Target, an ArsR family transcriptional regulator from Spirochaetota: MITFKYGEALVWAVRDPERSRIIRLLAERRAHVSDIEQELGIPAHRVVSHLELLASVNLVEHTVTADTYPEYTVSRSMRPLINNYLAIGTQQTGENYPRARS

Starting minibinder, 89 residues: NPESDFKFLKSLADDMEFLLKPAKELSKELPGDKEILKEVKNLEKEAKKVIKKVRKSPEYDEELEKEALKVTKKVIKLFRKIKKKVKNQ

Co-folded model of the target and the binder:
């Protein structure tokens, strides 16, 4: 149930282009909200909203070190699913959709 | 830009609706927790009102976005709370 549910979450989450760009960035490296805002041109309040949503369905996670702001990355447990999605996205687009698990 | 602002506003309605489904389903694993079950019902009512407003809006409305963001955060927090309570059972 959890794996099936989170596969549906990924398909739904990446329908939003801003979230798709955020996931792609966080699959490549860790980042703060300000890094995401600066690099992607998405206002910070929207970045925070996207990250809270993505975290709620276990697509991203964050770490906090002493005296620092949270640093986000794609969830370790979901990384194989996310990497498969990203690999499909680097092929010819337009006719290929990420597949949801059934 | 105004187009991306409007799209974000519309996506908040979809986000609330999407998260409420698993939250409500998971809350059924806490049948003795009357406070959580009431919280889910009340938040579902609140969210449905906001979702309807967002979906009817013909253009970006900053005050509506603030309202929708507030309710979206409540839905996210409630889902997290339910998951934690189920895990601790």
């Amino acid at each position: 149930m959890i794996t099936f549910k989170y596969g549906e979450a990924l398909v739904w989450a990446v329908r939003d282009p801003e979230r798709s760009r955020i996931i792609r960035l966080l699959a490549e490296r860790r980042a703060h909200v300000s890094d995401i805002e600066q690099e992607l041109g998405i206002p910070a309040h929207r970045v925070v909203s996207h990250l809270e949503l993505l975290a709620s369905v276990n697509l991203v996670e964050h770490t906090v070190t002493a005296d620092t702001y949270p640093e986000y990355t794609v969830s370790r447990s979901m990384r194989p699913l996310i990497n498969n999605y990203l690999a499909i996205g680097t092929q010819q687009t337009g006719e290929n959709y990420p597949r949801a698990r059934s | 830009n105004p187009e991306s602002d409007f799209k974000f506003l519309k996506s908040l309605a979809d986000d609330m609706e999407f998260l409420l489904k698993p939250a409500k389903e998971l809350s059924k694993e806490l049948p003795g927790d009357k406070e959580i079950l009431k919280e889910v019902k009340n938040l579902e009512k609140e969210a449905k009102k906001v979702i309807k407003k967002v979906r009817k809006s013909p253009e970006y409305d900053e005050e509506l976005e603030k309202e929708a963001l507030k309710v979206t955060k409540k839905v996210i927090k409630l889902f997290r709370k339910i998951k934690k309570k189920v895990k601790n059972q």

The site is largely helical, with the target's nonpolar W12 and L53 lying among polar residues such as R19, R46 and S49. The binder meets it with helices 1 and 3. All structures and outcomes here come from computation, not experiment. Each variant is built on the current lead, initially the starting design. Mutated positions are the binder's, and target residues are marked as such.

Problem. F to E at position 8 and D to Y at 15 alter helix 1. F8 rests against target R46, S49 and H50, while D15 touches target W12 and L53 and pairs with R19. Is this variant predicted to bind more strongly?

Solution. No, it is predicted to be far weaker, and no reliable complex emerges. Exchanging a packed ring for a charge, or crowding position 15, could be responsible.

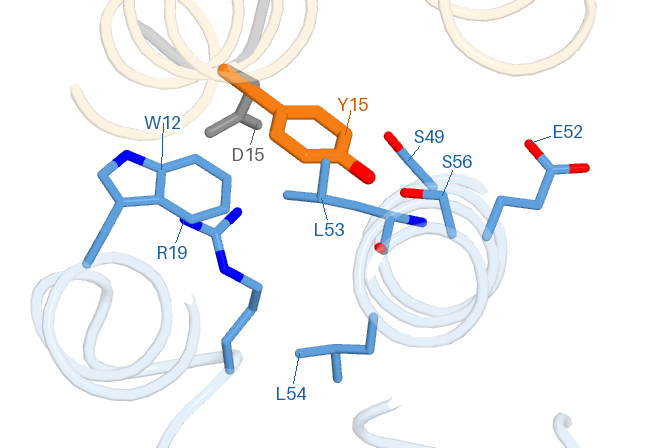
D to Y at 15, overlaid on the earlier pose near target W12, R19 and L53, with the old side chain gray, the new orange and target residues blue. Here and below, any dashes link polar atoms that lie close in one sampled model; the discussion ignores those that don't recur across predictions.

Problem. How do K to R at position 7 (helix 1) and R to M at 80 (helix 3) change binding? Neither original residue keeps a target contact.

Solution. They boost predicted binding, and this variant becomes the current lead. The binder shifts, R7 forms salt bridges with target D16 and E18 despite the nearby positive R46, and M80 meets target V57. Charge pairing and nonpolar packing may both contribute.

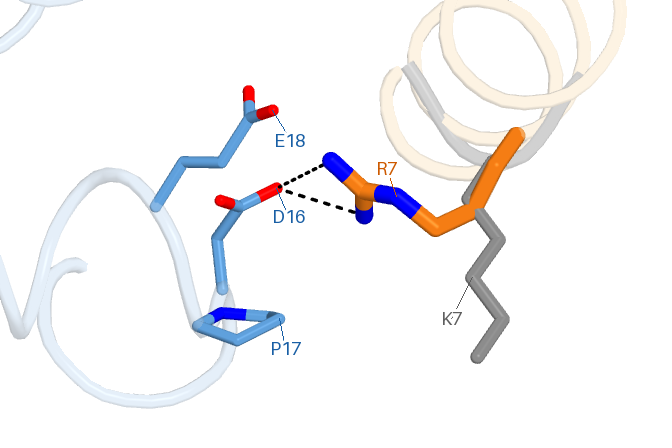
K to R at 7, with target D16, P17 and E18.

Problem. D15 now hydrogen-bonds to target W12 and pairs with R19, while E65, in helix 3, grazes target S49. Do D to E at position 15 and E to L at 65 cost anything?

Solution. Yes, much predicted binding is lost. E15 keeps those contacts and adds a salt bridge to target R15, while L65 has no partner. Binder S4 loses its hydrogen bond to target R46, but the contacts hardly explain so large a fall.

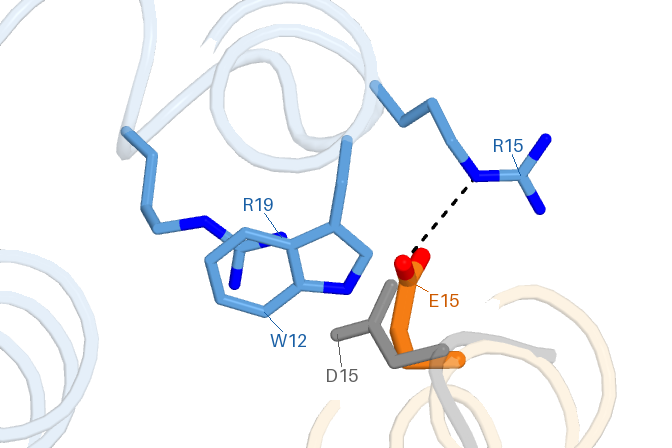
D to E at 15, with target W12, R15 and R19.

Problem. L19 in helix 1 leans on target W12, and F79 in helix 3 on target E8. With L to S at position 19 and F to Q at 79, is the variant stronger or weaker than the current lead?

Solution. Far weaker, by prediction. In a shifted pose, S19 only brushes target L53, and Q79 target S56. These polar replacements probably give up useful hydrophobic packing.

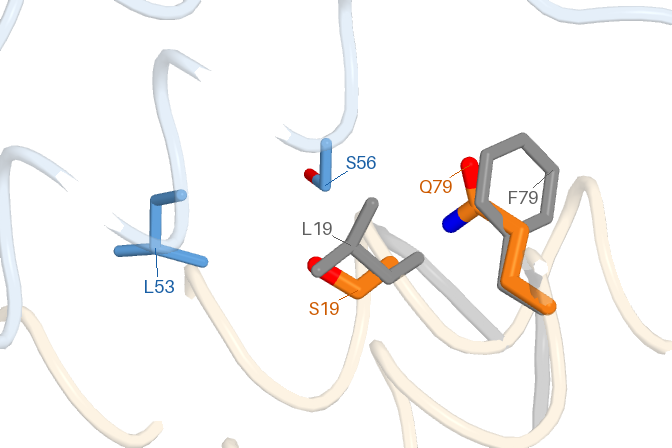
L to S at 19 and F to Q at 79 near target L53 and S56, with the old binder overlaid on the new pose.

Problem. Would you expect F to Y at position 6, D to A at 15 and P to G at 22 to help engagement? In helix 1, F6 has no partner, D15 bonds to target W12 and R19, and P22 touches target E8.

Solution. Yes, they are predicted to help, and all are carried forward. The pose moves, and A15 nestles against target W12 and L53. Y6 stays free, G22 skims target F4, and R7 trades its salt bridges for packing against target P17. A methyl group may suit the W12 and L53 patch better than a carboxylate, though no mutation is isolated.

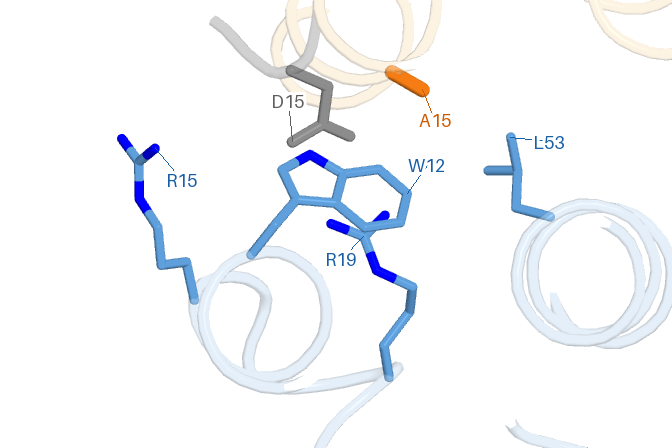
D to A at 15, with target W12, R19 and L53.

Problem. Do L to I at position 12, L to S at 26 and E to H at 65 tend to improve or spoil binding? L26, in helix 1, sits against target T3, while L12 and E65 lightly touch target S49 and H45, respectively.

Solution. They spoil predicted binding badly. S26 scarcely reaches target I2 and T3, and I12 and H65 hold no contact. Lost packing at the target's N-terminus is one possible cause.

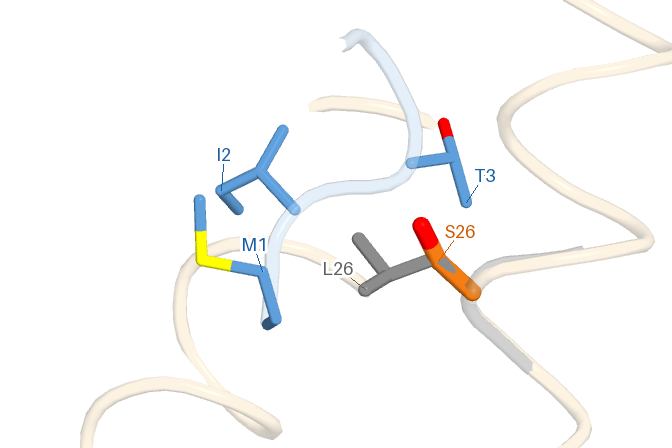
L to S at 26, with target M1, I2 and T3.

Problem. In helix 3, E62 has no partner and L69 grazes target S49. Do E to K at position 62 and L to V at 69 make a stronger binder?

Solution. No, it is predicted to bind about as well, so the current lead stays. Neither new residue holds a contact, which suggests that these positions are peripheral.

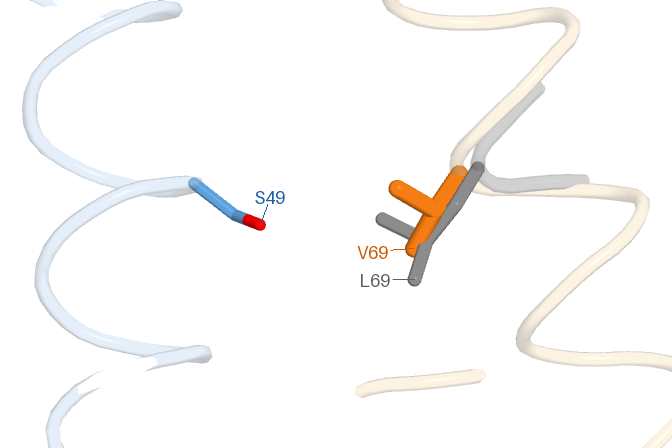
L to V at 69, with target S49.

Problem. Explain briefly how L to N at position 12 and L to V at 69 change binding. Both leucines only skim target S49.

Solution. They boost modelled binding, giving a new current lead. N12 has no lasting contact and V69 still skims target S49, but binder L19 now reaches target L53. The previous variant points toward N12 or the combination, perhaps through a subtle repacking, since direct contacts do not explain the gain.

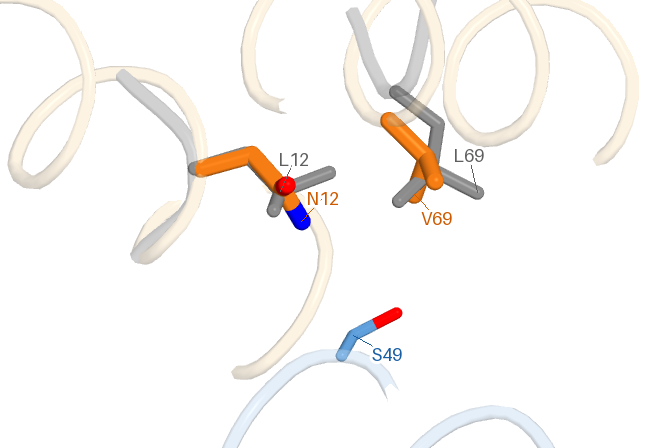
L to V at 69 and L to N at 12, with target S49.

Problem. R7 lies against target P17, and A15 against target W12 and L53. Is there a cost to reverting them, R to K at position 7 and A to D at 15?

Solution. Yes, predicted binding drops. K7 hardly reaches target P17, while D15 touches target L53 and recovers its bonds to W12 and R19. Those bonds may not repay the cost of stripping water from a charge, although the loss of R7 could also matter.

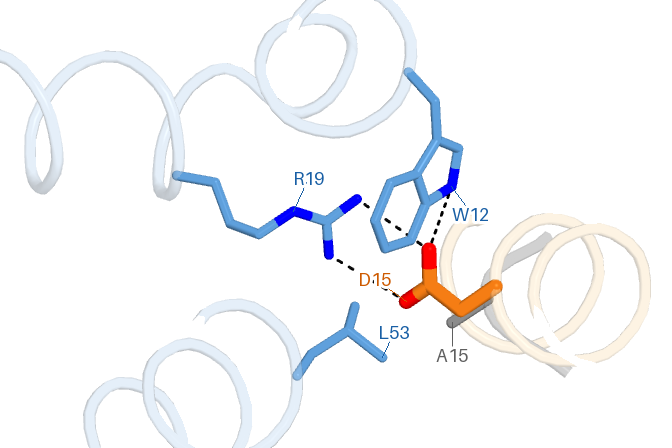
A to D at 15, with target W12, R19 and L53.

Problem. Take E to Q at position 29, E to T at 65 and L to V at 78. E29 (helix 1) touches target M1, E65 brushes target H45, and L78 (helix 3) has no partner. Is this variant stronger or weaker?

Solution. Neither: it is computed to be about level with the current lead and is not kept. None of the new residues holds a contact, so the contact with target M1 seems dispensable.

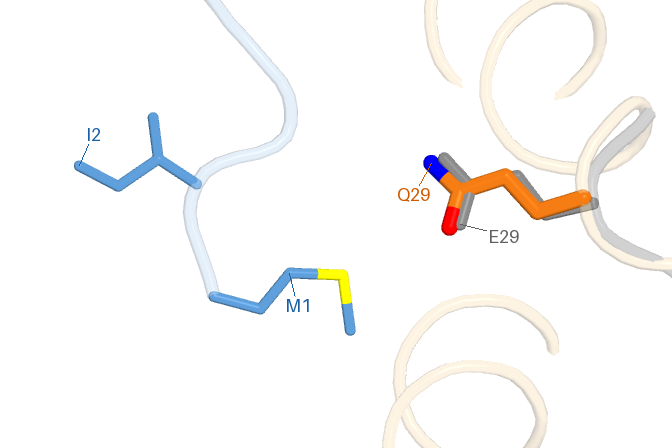
E to Q at 29, with target M1 and I2.

Problem. Should N to S at position 1, G to Q at 22 and E to Q at 29 help engagement? N1 is in a loop without target contacts, G22 grazes target T3 and F4, and E29 meets target M1.

Solution. No, predicted engagement seems unaffected, and the current lead stands. S1 stays free, Q22 rests on target F4, and Q29 hydrogen-bonds to the backbone of target M1. Binder F18, L26 and F79 lose some packing, which may offset these gains.

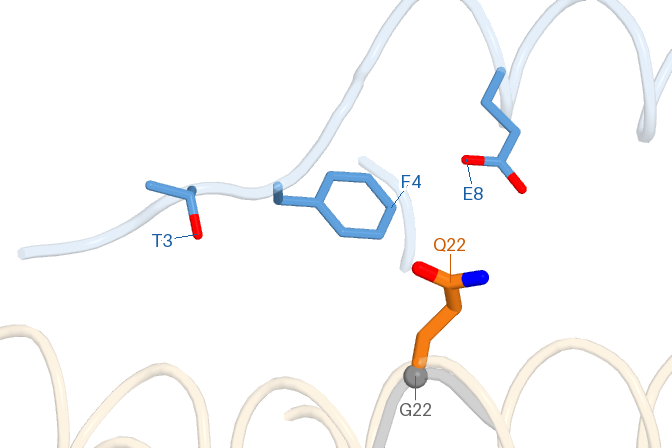
G to Q at 22, with target T3, F4 and E8.

Problem. Please say whether D to W at position 14 and E to L at 65 improve or spoil binding. D14, in helix 1, just reaches target W12, as E65 does target H45.

Solution. They spoil it severely in the prediction. W14 remains marginal, L65 has no partner, and binder A15, L19 and L26 lose packing. The bulky ring may unsettle helix 1, but L65 also appeared in an earlier large loss.

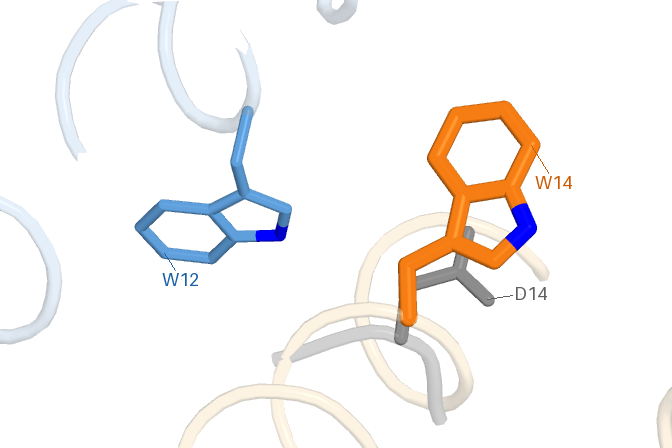
D to W at 14, with target W12.

Problem. F18, in helix 1, lies among target F4, E8, A9 and W12, and E29 touches target M1. Do F to Y at position 18 and E to K at 29 give a stronger binder?

Solution. No, predicted binding is about the same, and neither is adopted. Y18 keeps most of the packing and hydrogen-bonds to the backbone of target A9, as K29 does to that of target M1. The retained aromatic ring probably preserves the fit.

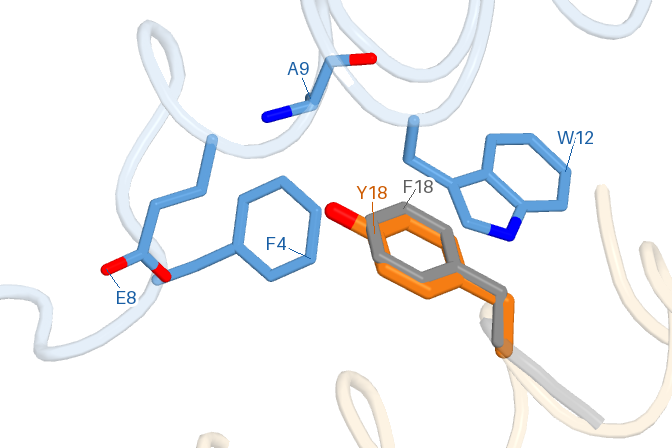
F to Y at 18, with target F4, E8, A9 and W12.

Problem. How do F to Y at position 8, E to V at 29 and I to M at 76 change binding? F8 contacts target R46, S49 and H50; E29, target M1; and I76, in helix 3, target E52, L53 and S56.

Solution. They sharply erode predicted binding. Y8 stays against target R46 and H50 and hydrogen-bonds to S49, M76 keeps the isoleucine's partners, and V29 has none. Binder L26 and F79 lose packing, so the altered shape at 8 or 76 may disturb the wider fit.

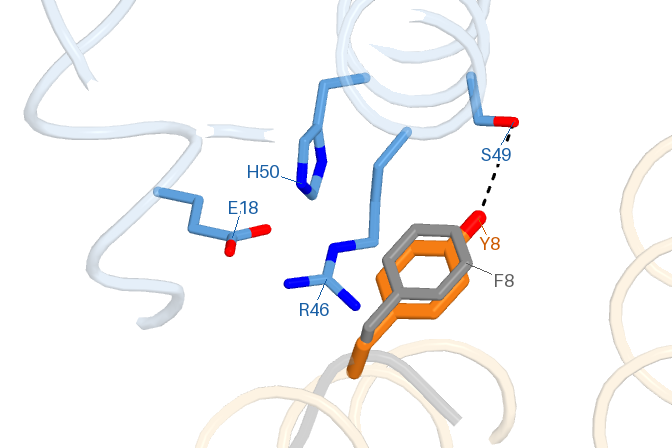
F to Y at 8, with target R46, S49 and H50.

Problem. Do D to W at position 14 and F to L at 18 cost anything? D14 brushes target W12, and F18 spans target F4, E8, A9 and W12.

Solution. Yes, the predicted loss is large, with no dependable placement of the binder. Leucine may cover too little of the ring's patch, though W14 was also part of an earlier steep decline.

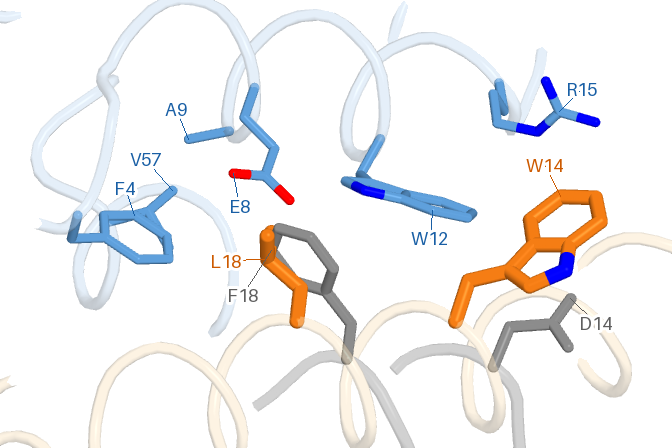
F to L at 18 and D to W at 14, with target F4, E8, A9 and W12.

Problem. L26 meets target T3, E65 grazes target H45, and F79 covers target T3, F4 and S56. Is a variant with L to I at position 26, E to I at 65 and F to P at 79 stronger or weaker?

Solution. It is predicted to be much weaker, and its pose is uncertain. Proline removes the ring and lacks the backbone NH that a helix needs, making it a plausible but unproven cause.

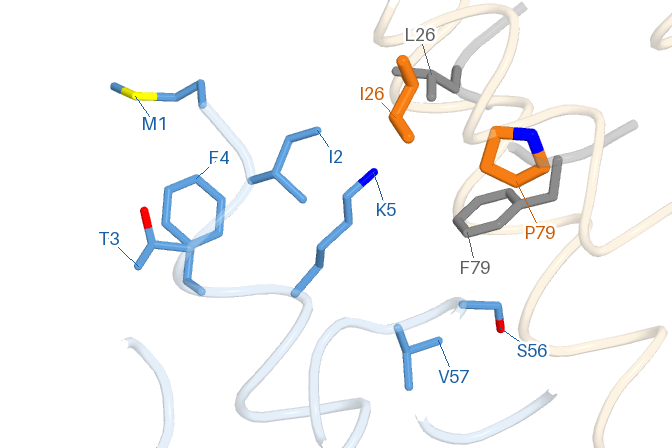
F to P at 79 and L to I at 26, with target T3, F4 and S56.

Problem. Would you expect V to S at position 69 and F to M at 79 to help? V69 skims target S49, and F79 touches target T3, F4 and S56.

Solution. No, they are expected to hinder engagement. S69 has no partner and M79 retains only target F4. A flexible chain probably bridges this surface less well than a broad ring.

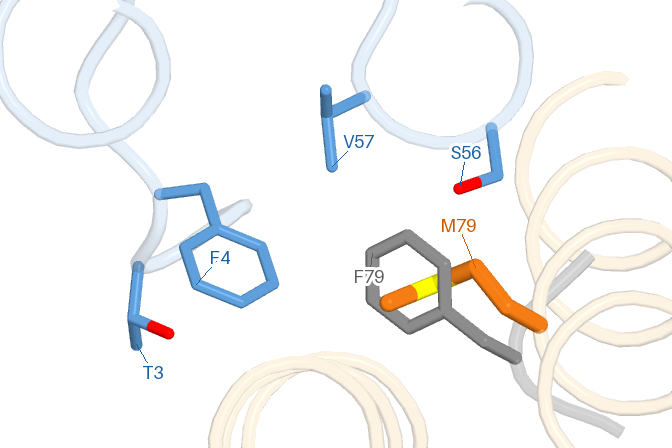
F to M at 79, with target T3, F4 and S56.

Problem. L19 and I76 both rest on target L53, with I76 also touching target E52 and S56. Do L to T at position 19 and I to F at 76 tend to improve or spoil binding?

Solution. They greatly spoil modelled binding, leaving no trustworthy pose. Threonine may underfill the space beside target L53, while phenylalanine may overfill it.

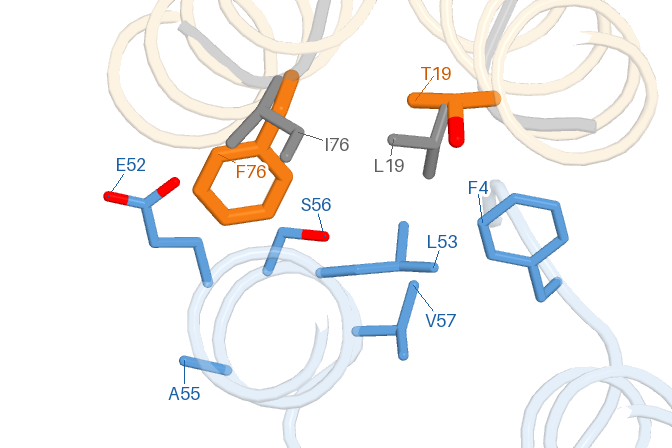
I to F at 76 and L to T at 19, overlaid on the earlier pose near target E52, L53 and S56.

Problem. D14 grazes target W12, and I76 lies on target E52, L53 and S56. Is the variant with D to E at position 14 and I to E at 76 a stronger binder?

Solution. No, it is predicted to be far weaker and cannot be placed reliably. E76 would put a negative charge beside the target's acidic E52 and nonpolar L53, a likely mismatch, although E14 may contribute.

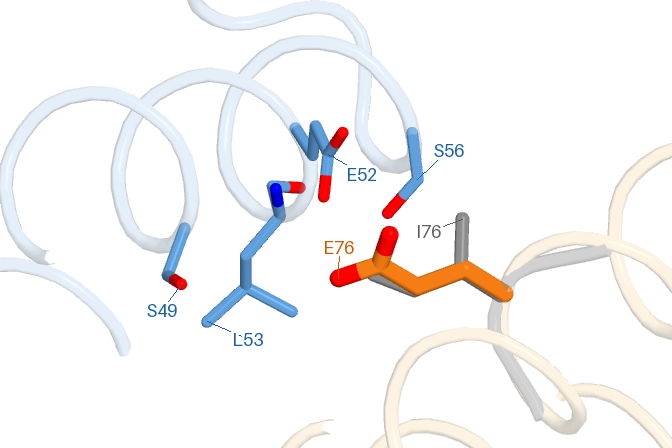
I to E at 76, overlaid on the earlier pose near target E52, L53 and S56.

The best design overall carries F to Y at position 6, K to R at 7, L to N at 12, D to A at 15, P to G at 22, L to V at 69 and R to M at 80. It is predicted to bind far better than the starting design, with a confidently modelled interface.

Final sequence: NPESDYRFLKSNADAMEFLLKGAKELSKELPGDKEILKEVKNLEKEAKKVIKKVRKSPEYDEELEKEAVKVTKKVIKLFMKIKKKVKNQ

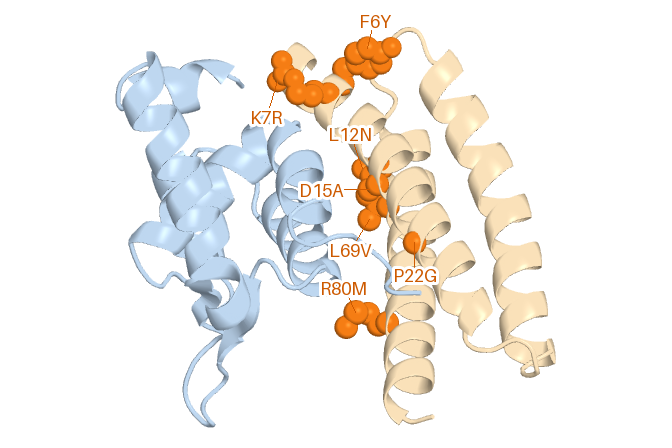
The final complex, with the target pale blue, the binder pale orange and side chains that differ from the start as orange spheres.

For this target, the predictions favor closely fitted, mostly nonpolar packing. On binder helix 1, that means phenylalanine at 8 against target R46, S49 and H50, a small alanine at 15 against target W12 and L53, and an aromatic ring at 18 among target F4, A9 and W12. Leucines at 19 and 26 meet target L53 and T3. On helix 3, they favor isoleucine at 76 over target L53 and phenylalanine at 79 across target T3, F4 and S56. Around this core, binder D5 pairs with target R46, R7 rests on target P17, and M80 and K83 meet target S56. Positions 22 and 29 appear more tolerant.

Because the mutations come in groups, these preferences are inferences. They argue against charge at 8, 15 or 76, small polar residues at 19 or 26, extra bulk at 14, 15 or 76, and loss of the ring at 18 or 79. Added hydrogen bonds and salt bridges do not reliably improve predicted binding, so the packing is the first thing to preserve.